# Supplementary Note: Sequence changes in a minibinder against a molybdopterin synthase sulfur carrier subunit

The target is the molybdopterin synthase sulfur carrier subunit from Gammaproteobacteria bacterium: MQLMSNTNEITVFYFGSIGDHKQSLPSKYSFEKDYTTGKLWNELQSKIDYSGEILVAVNHTYVDMKYVLKHGDEVAFFPPVTGG

The starting design is a 69-residue minibinder: NPEENASPEQMRKRKEYLRGIGGAVYHDVSSPRDKREIRREAERVLGNPDATWEDLHRFRDRLLRIAMQ

A model of the two together, with the target as the first chain:
């Protein structure tokens, strides 16, 4: 076993129009060092043609794009809605 | 399970989150029936001061099922 103890894994969910790209987006993501919600979004966005605004939540709470991800975090990306 | 013992502030924040994703799913679905269901369930669950984490979890799961269709 294993240098895998230095690897962090998170689960990612996509709601709303982001879900239209879910076939191109991972549901699990691994990283080794300081990795923020913003860095994650930049990587995900590079895999899809999405230019809209995005909101992010970790463990059922809104966060900003500077949040440092931790092993076991649940991350959600979804667009803001008009009138909502 | 520490989430079953969430403070009132944690429960409020989780409701805010569920309102956000509920709104995103509501906006994205085309079915008037699905829109009404999401709205009705959100009001019933998120407007209930006695809602438990399990109630919120079931609502979130319903949103996921609708979003994955």
């Amino acid at each position: 076993m294993q240098l895998m103890s230095n690897t962090n894994e998170i689960t990612v969910f996509y709601f709303g129009s982001i879900g239209d790209h879910k076939q191109s987006l991972p549901s699990k993501y691994s990283f080794e060092k300081d990795y923020t919600t913003g860095k994650l979004w930049n990587e995900l966005q590079s895999k899809i043609d999405y230019s809209g605004e995005i909101l992010v939540a970790v463990n059922h709470t809104y966060v900003d794009m500077k949040y440092v991800l931790k092993h076991g975090d649940e991350v959600a990306f979804f667009p803001p809605v008009t009138g909502g | 399970n520490p989430e079953e013992n969430a403070s009132p502030e944690q429960m409020r924040k989780r409701k805010e989150y569920l309102r956000g994703i509920g709104g995103a799913v509501y906006h994205d679905v085309s079915s008037p029936r699905d829109k009404r269901e999401i709205r009705r369930e959100a009001e019933r669950v998120l407007g209930n001061p006695d809602a438990t984490w399990e109630d919120l979890h079931r609502f979130r799961d319903r949103l996921l099922r609708i979003a994955m269709q």

Nothing here was measured in a laboratory: the structures are predictions, and each effect was called from how a structure prediction model scored the interface.

## Helix 1 over Phe15 and Phe78

The first step combined p.Ile21Pro and p.Leu64Met. In the starting design, binder Ile21, on helix 1, lay against target Phe15 and Phe78, while Leu64, on helix 3, covered Phe13 and Phe15. Predicted affinity was far lower, and the starting design remained the current lead. The model no longer placed the binder with confidence, so no new contacts can be read. Proline tends to break helices, which may be the main reason, though the pair was not separated.

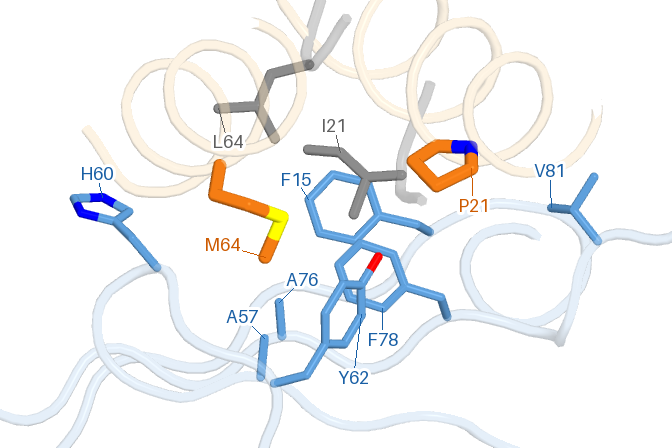
Close-up of p.Ile21Pro and p.Leu64Met, with the old side chains in gray, the new ones in orange and target residues, including Phe15 and Phe78, in blue. Here and below, any dashes link polar atoms that lie close in one sampled model; the text counts only contacts that most of the models share.

The next step paired p.Lys13Arg with p.Ala24Glu, both on helix 1. Lys13 made only slight contact with target His60 and Thr61, and Ala24 sat against Phe78. Together the edits were expected to hurt binding badly, and the lead did not change. Again the predicted placement was unreliable. Arginine keeps the positive charge of lysine, whereas glutamate brings a larger, charged group to an aromatic surface, so Glu24 is the likelier cause.

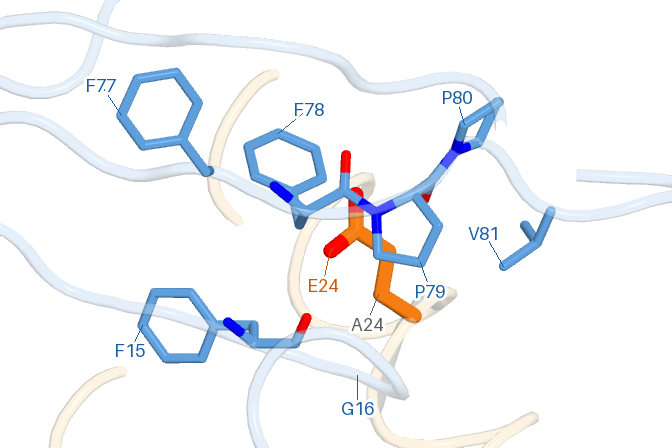
Close-up of p.Ala24Glu, laid onto the earlier design's pose, near target Phe78, Pro79 and Val81.

## The Lys22 and Asp20 edge

Here p.Ala51Ser, in a binder loop, was joined to p.Met68Gln, near the end of helix 3. Ala51 had no lasting contact with the target, and Met68 only grazed Lys22. Predicted affinity was essentially unchanged, so the starting design stayed in front. Ser51 still touched nothing steadily, and Gln68 met Lys22 as lightly as methionine had. With so little contact at either site, a flat result is unsurprising.

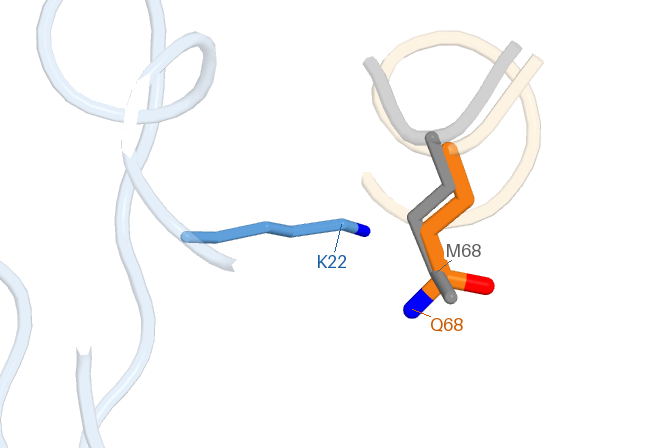
Close-up of p.Met68Gln beside target Lys22.

A single edit followed, p.Asp28His, on helix 1. Asp28 rested against target Gly16 but also lay close to Asp20, which carries the same negative charge. The model gave the histidine variant a higher predicted affinity, and it became the current lead. His28 kept the contact with Gly16, added one with Ser17 and formed a hydrogen bond to Asp20. Replacing a probable repulsion with a polar attraction is a reasonable explanation.

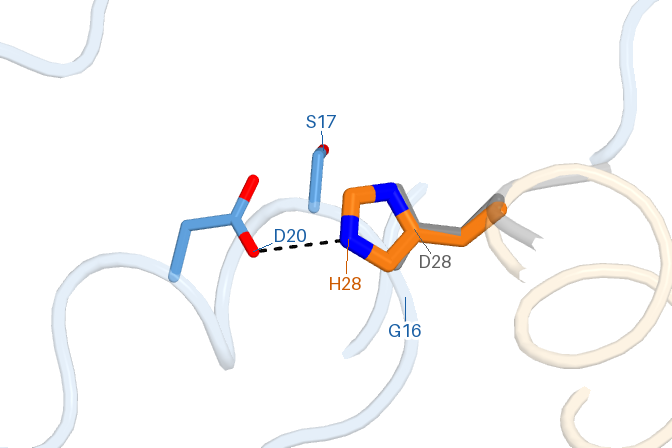
Close-up of p.Asp28His with target Gly16, Ser17 and Asp20.

## Phe13 and Phe15 between the helices

With His28 in place, p.Val25Ile and p.Leu64Phe were made together. Val25 lay on target Phe15, and Leu64 covered both Phe13 and Phe15. No real change in affinity was predicted, and the His28 design was kept. Ile25 and Phe64 held the same target residues as before. Elsewhere, binder Lys13, Ala67 and Met68 gained contacts with Thr61, Phe15 and Phe13 respectively, while Glu16 lost Tyr62 and Arg60 lost Phe13. These gains and losses may have offset one another.

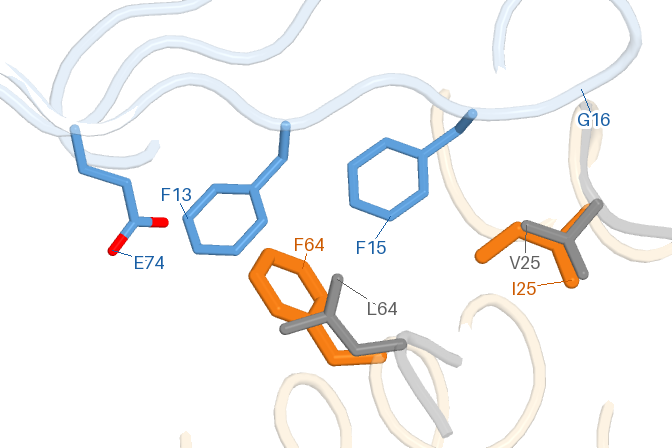
Close-up of p.Val25Ile and p.Leu64Phe around target Phe13 and Phe15.

Position 21 came up again in the next step, as p.Ile21Asp with p.Gly23Ala. Ile21 was still held against target Phe15 and Phe78, and Gly23 only brushed Val81. The pair is expected to hurt severely, and the lead was retained. No dependable placement was predicted. Putting a negative charge where a greasy side chain had met two phenylalanines probably explains much of the loss, although a contribution from Ala23 cannot be excluded.

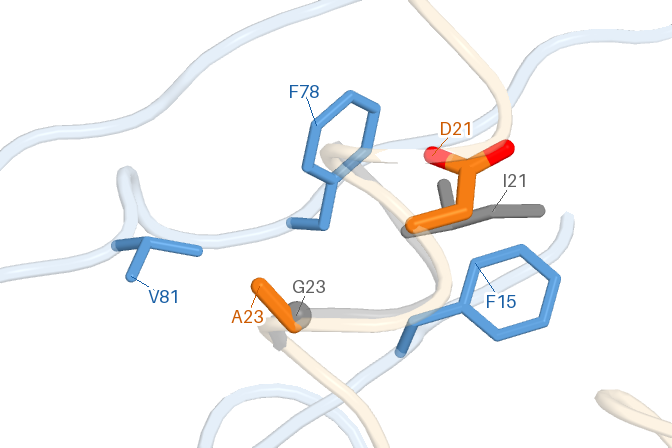
Close-up of p.Ile21Asp and p.Gly23Ala, laid onto the earlier design's pose, near target Phe15, Phe78 and Val81.

## Helix 3, from its start to its end

The edit p.Glu54Arg reversed a charge near the start of helix 3, where Glu54 had no steady contact with the target. Predicted affinity stayed level, and the lead was unchanged. Arg54 found no partner either, which fits a position facing away from the interface.

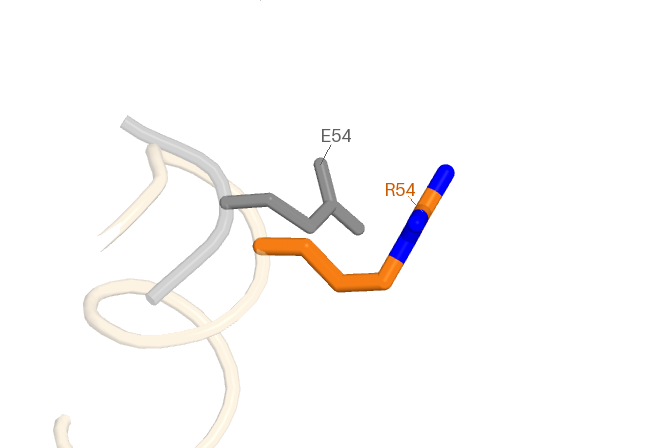
Close-up of p.Glu54Arg, with no target residue near enough to be drawn.

At the other end of the helix, p.Met68Asp placed an acid beside target Lys22, which Met68 had met only in passing. The model saw no meaningful difference, so the current lead stood. Asp68 did form a salt bridge with Lys22, as opposite charges would suggest. The contacts do not show why this brought no predicted gain.

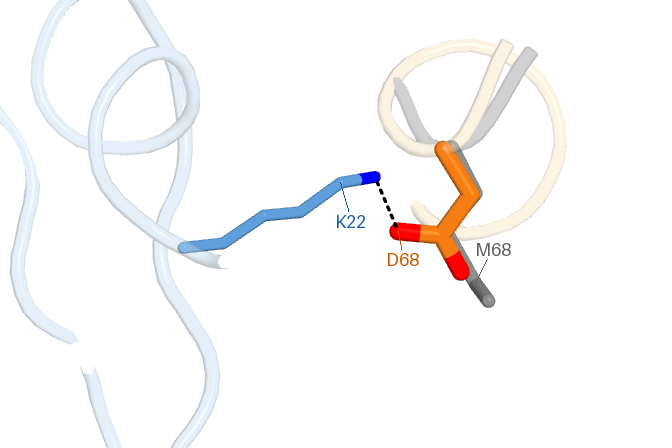
Close-up of p.Met68Asp and target Lys22.

## Helix 1 between Tyr62 and Asp20

Next came p.Glu16Ile with p.Val25Tyr. Glu16 rested on target Tyr62, and Val25 on Phe15. Predicted affinity dropped sharply, leaving the lead as it was. The variant had no trustworthy pose. Tyrosine is much bulkier than valine and may not fit over Phe15, but the loss cannot be assigned to either edit alone.

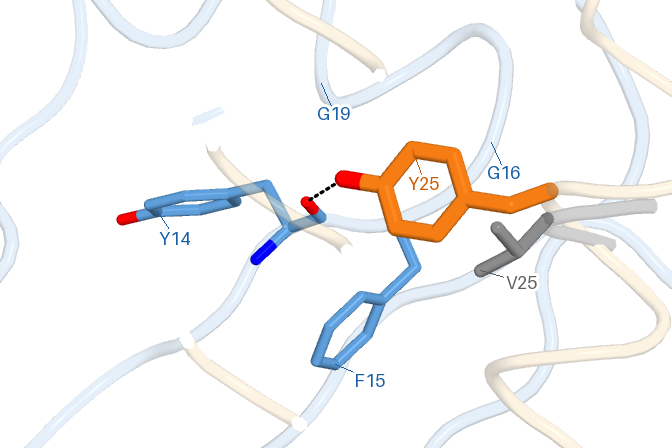
Close-up of p.Val25Tyr near target Phe15, Gly16 and Gly19.

Another pair, p.Glu16Val and p.His28Leu, altered the same Tyr62 contact and the histidine gained earlier, which touched target Gly16 and Ser17 and was hydrogen-bonded to Asp20. A much weaker binder was predicted, and the lead held. Its placement could not be modelled with confidence. Leucine cannot form the side-chain hydrogen bond to Asp20, a likely part of the cost, but the share due to Val16 is unknown.

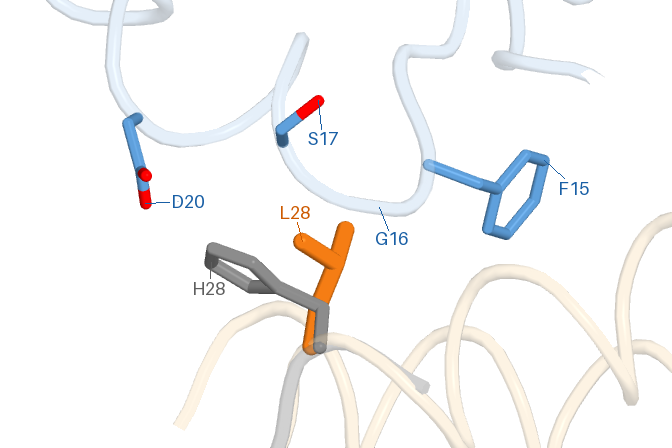
Close-up of p.His28Leu, laid onto the earlier design's pose, near target Gly16, Ser17 and Asp20.

## The loop from Pro79 to Gly83

This step joined p.His27Glu, on helix 1, to p.Asp61Glu, on helix 3. His27 only skimmed target Thr82, and Asp61 had no steady contact. The two together are expected to help, and the variant became the current lead. Glu27 lay against Val81 and Thr82, with hydrogen bonds to the Thr82 side chain and to the backbone of Thr82 and Gly83. Glu61 still touched nothing, so Glu27 is the more plausible source of the gain, though the edits were not separated. Lys13 also gained contact with Thr61 and Arg60 a hydrogen bond to His60, while Glu16 lost its packing on Tyr62 and Arg60 its packing on Phe13.

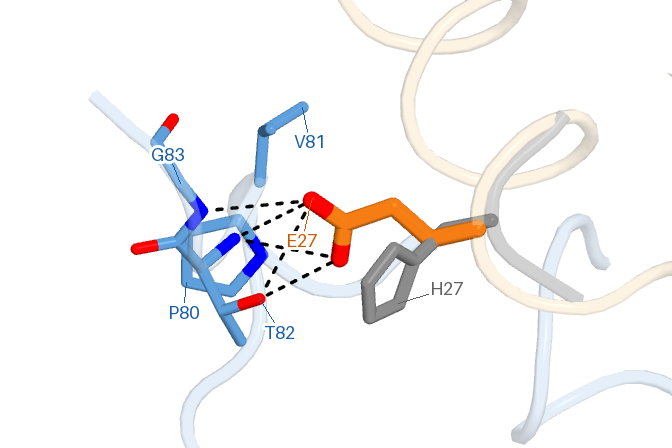
Close-up of p.His27Glu with target Val81, Thr82 and Gly83.

The edit p.Gly20Tyr then put a large aromatic side chain on helix 1, where Gly20 made light contact with target Tyr62, Phe78 and Val81. This one change sent predicted affinity far down, and the lead was kept. The binder could no longer be placed reliably. Glycine has no side chain, so the likeliest reason is that the close approach leaves no room for tyrosine.

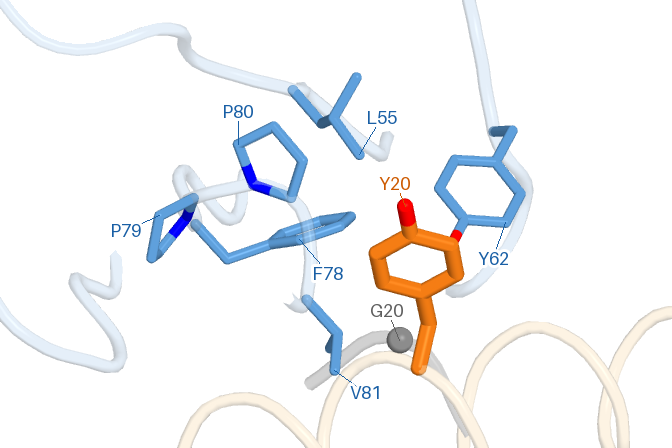
Close-up of p.Gly20Tyr near target Tyr62, Phe78 and Val81.

## Helix 1 at Tyr62 and Phe15

In p.Glu16Met, a charged residue gave way to a hydrophobic one. Glu16 by now had only a faint contact with target Tyr62. Predicted affinity hardly moved, and the lead stayed in place. Met16 touched Tyr62 just as faintly, suggesting that this site contributes little in this form.

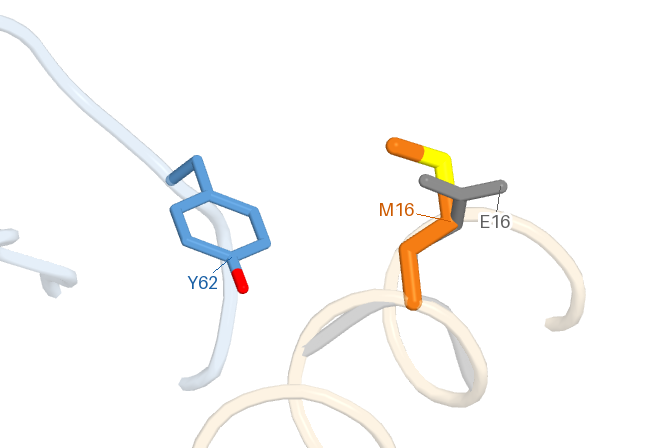
Close-up of p.Glu16Met and target Tyr62.

Two helix 1 edits followed, p.Gln10Leu and p.Val25Ile. Gln10 had no steady target contact, while Val25 lay on Phe15. Predicted affinity was higher, and this variant took over as the current lead. Leu10 remained free of the target, Ile25 kept Phe15, and Met68 gained contact with Phe13. Isoleucine's slightly larger hydrophobic side chain may suit Phe15, but p.Val25Ile had brought no gain beside p.Leu64Phe, so the credit remains shared.

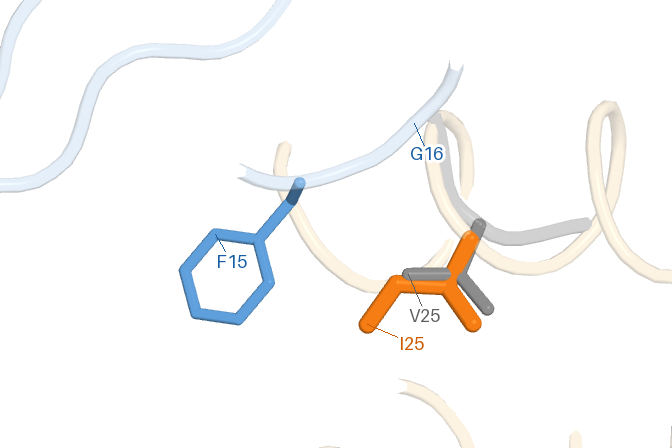
Close-up of p.Val25Ile against target Phe15 and Gly16.

## Tyr17 and Arg60 around His60

The pair p.Tyr17Glu and p.Arg60Lys reached two well-connected binder residues. Tyr17 covered target Ala57, His60, Ala76 and Phe78. Arg60 packed on and hydrogen-bonded to His60, and formed a salt bridge with Glu74. The result was a far lower predicted affinity, with no change of lead. No confident arrangement emerged. Lysine keeps the positive charge, whereas glutamate gives up an aromatic ring for a negative charge, so Glu17 is the stronger suspect, though unproven.

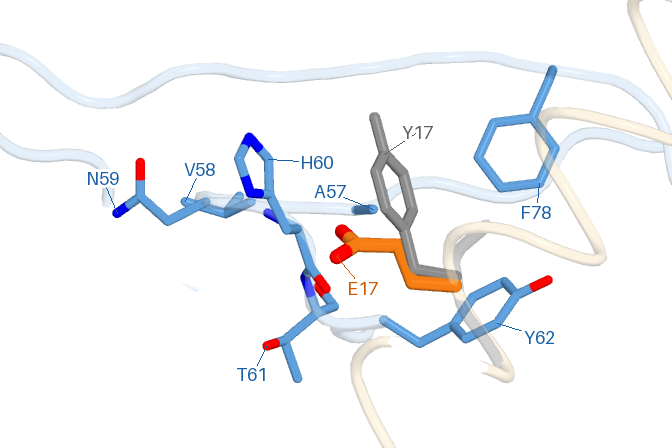
Close-up of p.Tyr17Glu, laid onto the earlier design's pose, near target Ala57, His60 and Phe78.

Next, p.Glu16Ser was combined with p.Ile25Phe. Glu16 barely met target Tyr62, and Ile25 lay on Phe15. The model expected much poorer binding, and the lead survived. Ser16 kept the faint Tyr62 contact, and Phe25 touched Phe15 and Gly16. Binder Trp53 gained His60, but Arg60 lost its packing and hydrogen bond there, and Leu64 lost Phe13. The bulk of Phe25 may have disturbed its surroundings, though Ser16 was changed too.

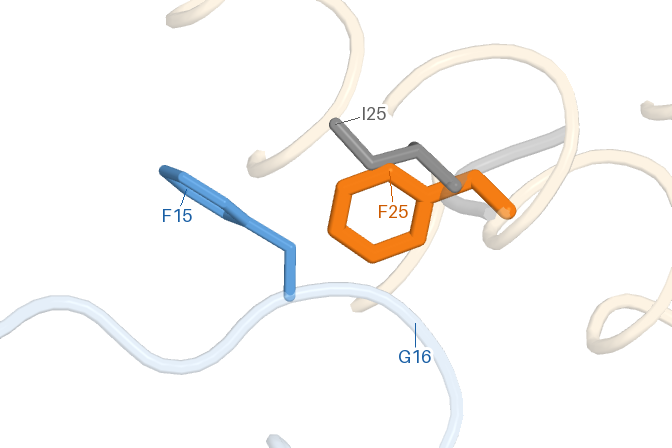
Close-up of p.Ile25Phe with target Phe15 and Gly16.

## Thr82 and Lys22

This step shortened one acid and replaced a hydrophobic residue, through p.Glu27Asp and p.Met68Asn. Glu27 held target Val81, Thr82 and Gly83 through packing and hydrogen bonds, and Met68 lay on Phe13. Predicted affinity was about the same, so the lead was not replaced. Asp27 retained only a hydrogen bond to the Thr82 backbone, consistent with its shorter side chain, while the backbone of Asn68 hydrogen-bonded to Lys22. Why the lost contacts cost so little is not clear from the model.

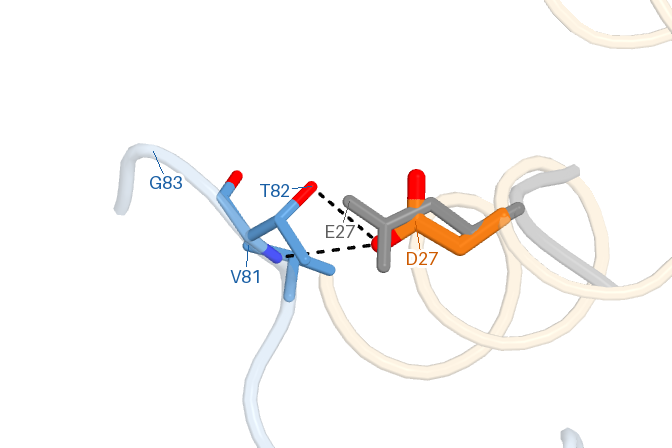
Close-up of p.Glu27Asp with target Val81, Thr82 and Gly83.

## The overall best design

The best design was the one carrying p.Gln10Leu, p.Val25Ile, p.His27Glu, p.Asp28His and p.Asp61Glu, with a predicted affinity far higher than that of the start: NPEENASPELMRKRKEYLRGIGGAIYEHVSSPRDKREIRREAERVLGNPDATWEDLHRFRERLLRIAMQ

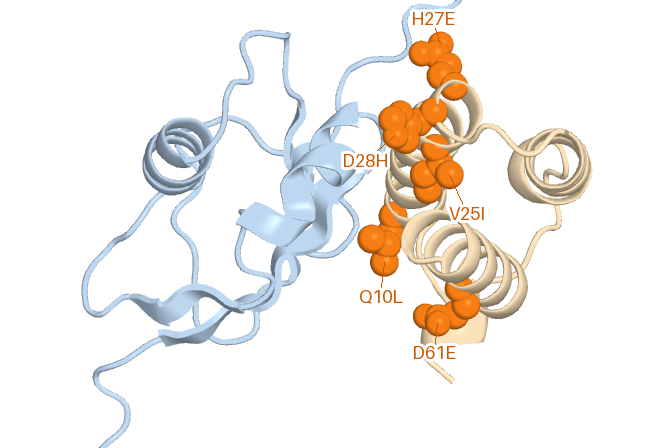
The whole final complex, with the target in pale blue, the binder in pale orange and the side chains that differ from the start as orange spheres.

## What this target wants from a binder

The predictions favor a hydrophobic and aromatic core on helix 1. Tyr17 spans target Ala57, His60, Ala76 and Phe78, Ile21 joins Phe15 to Phe78, and Ala24 sits on Phe78 and Pro79. Charge at any of these positions, or proline at 21, came with a severe predicted loss, always alongside a second edit. Position 20 is clearer: tyrosine alone was enough, so glycine is best kept.

Position 25 favors a medium-sized aliphatic side chain over Phe15. Valine and isoleucine both served, while tyrosine and phenylalanine appeared only in pairs that fared badly. On helix 3, Leu64 covers Phe13 and Phe15, and phenylalanine seemed tolerated there. Arg60 bridges His60 and Glu74 and is worth keeping, although its own weight was never isolated.

At the polar rim, position 28 wants a residue that can hydrogen-bond to Asp20 without repelling it. Histidine did this, and aspartate was less favorable. Position 27 suits an acid that reaches the loop at Thr82 and Gly83, with glutamate making more contacts than aspartate.

Other positions look permissive. Arginine at 54 and methionine at 16 changed little, as did glutamine, aspartate or asparagine at 68. Isoleucine, valine and serine at 16 remain unresolved because each came with a more suspect partner. Above all, the predictions advise against placing charge on the phenylalanine surface or bulk where helix 1 runs close to the target.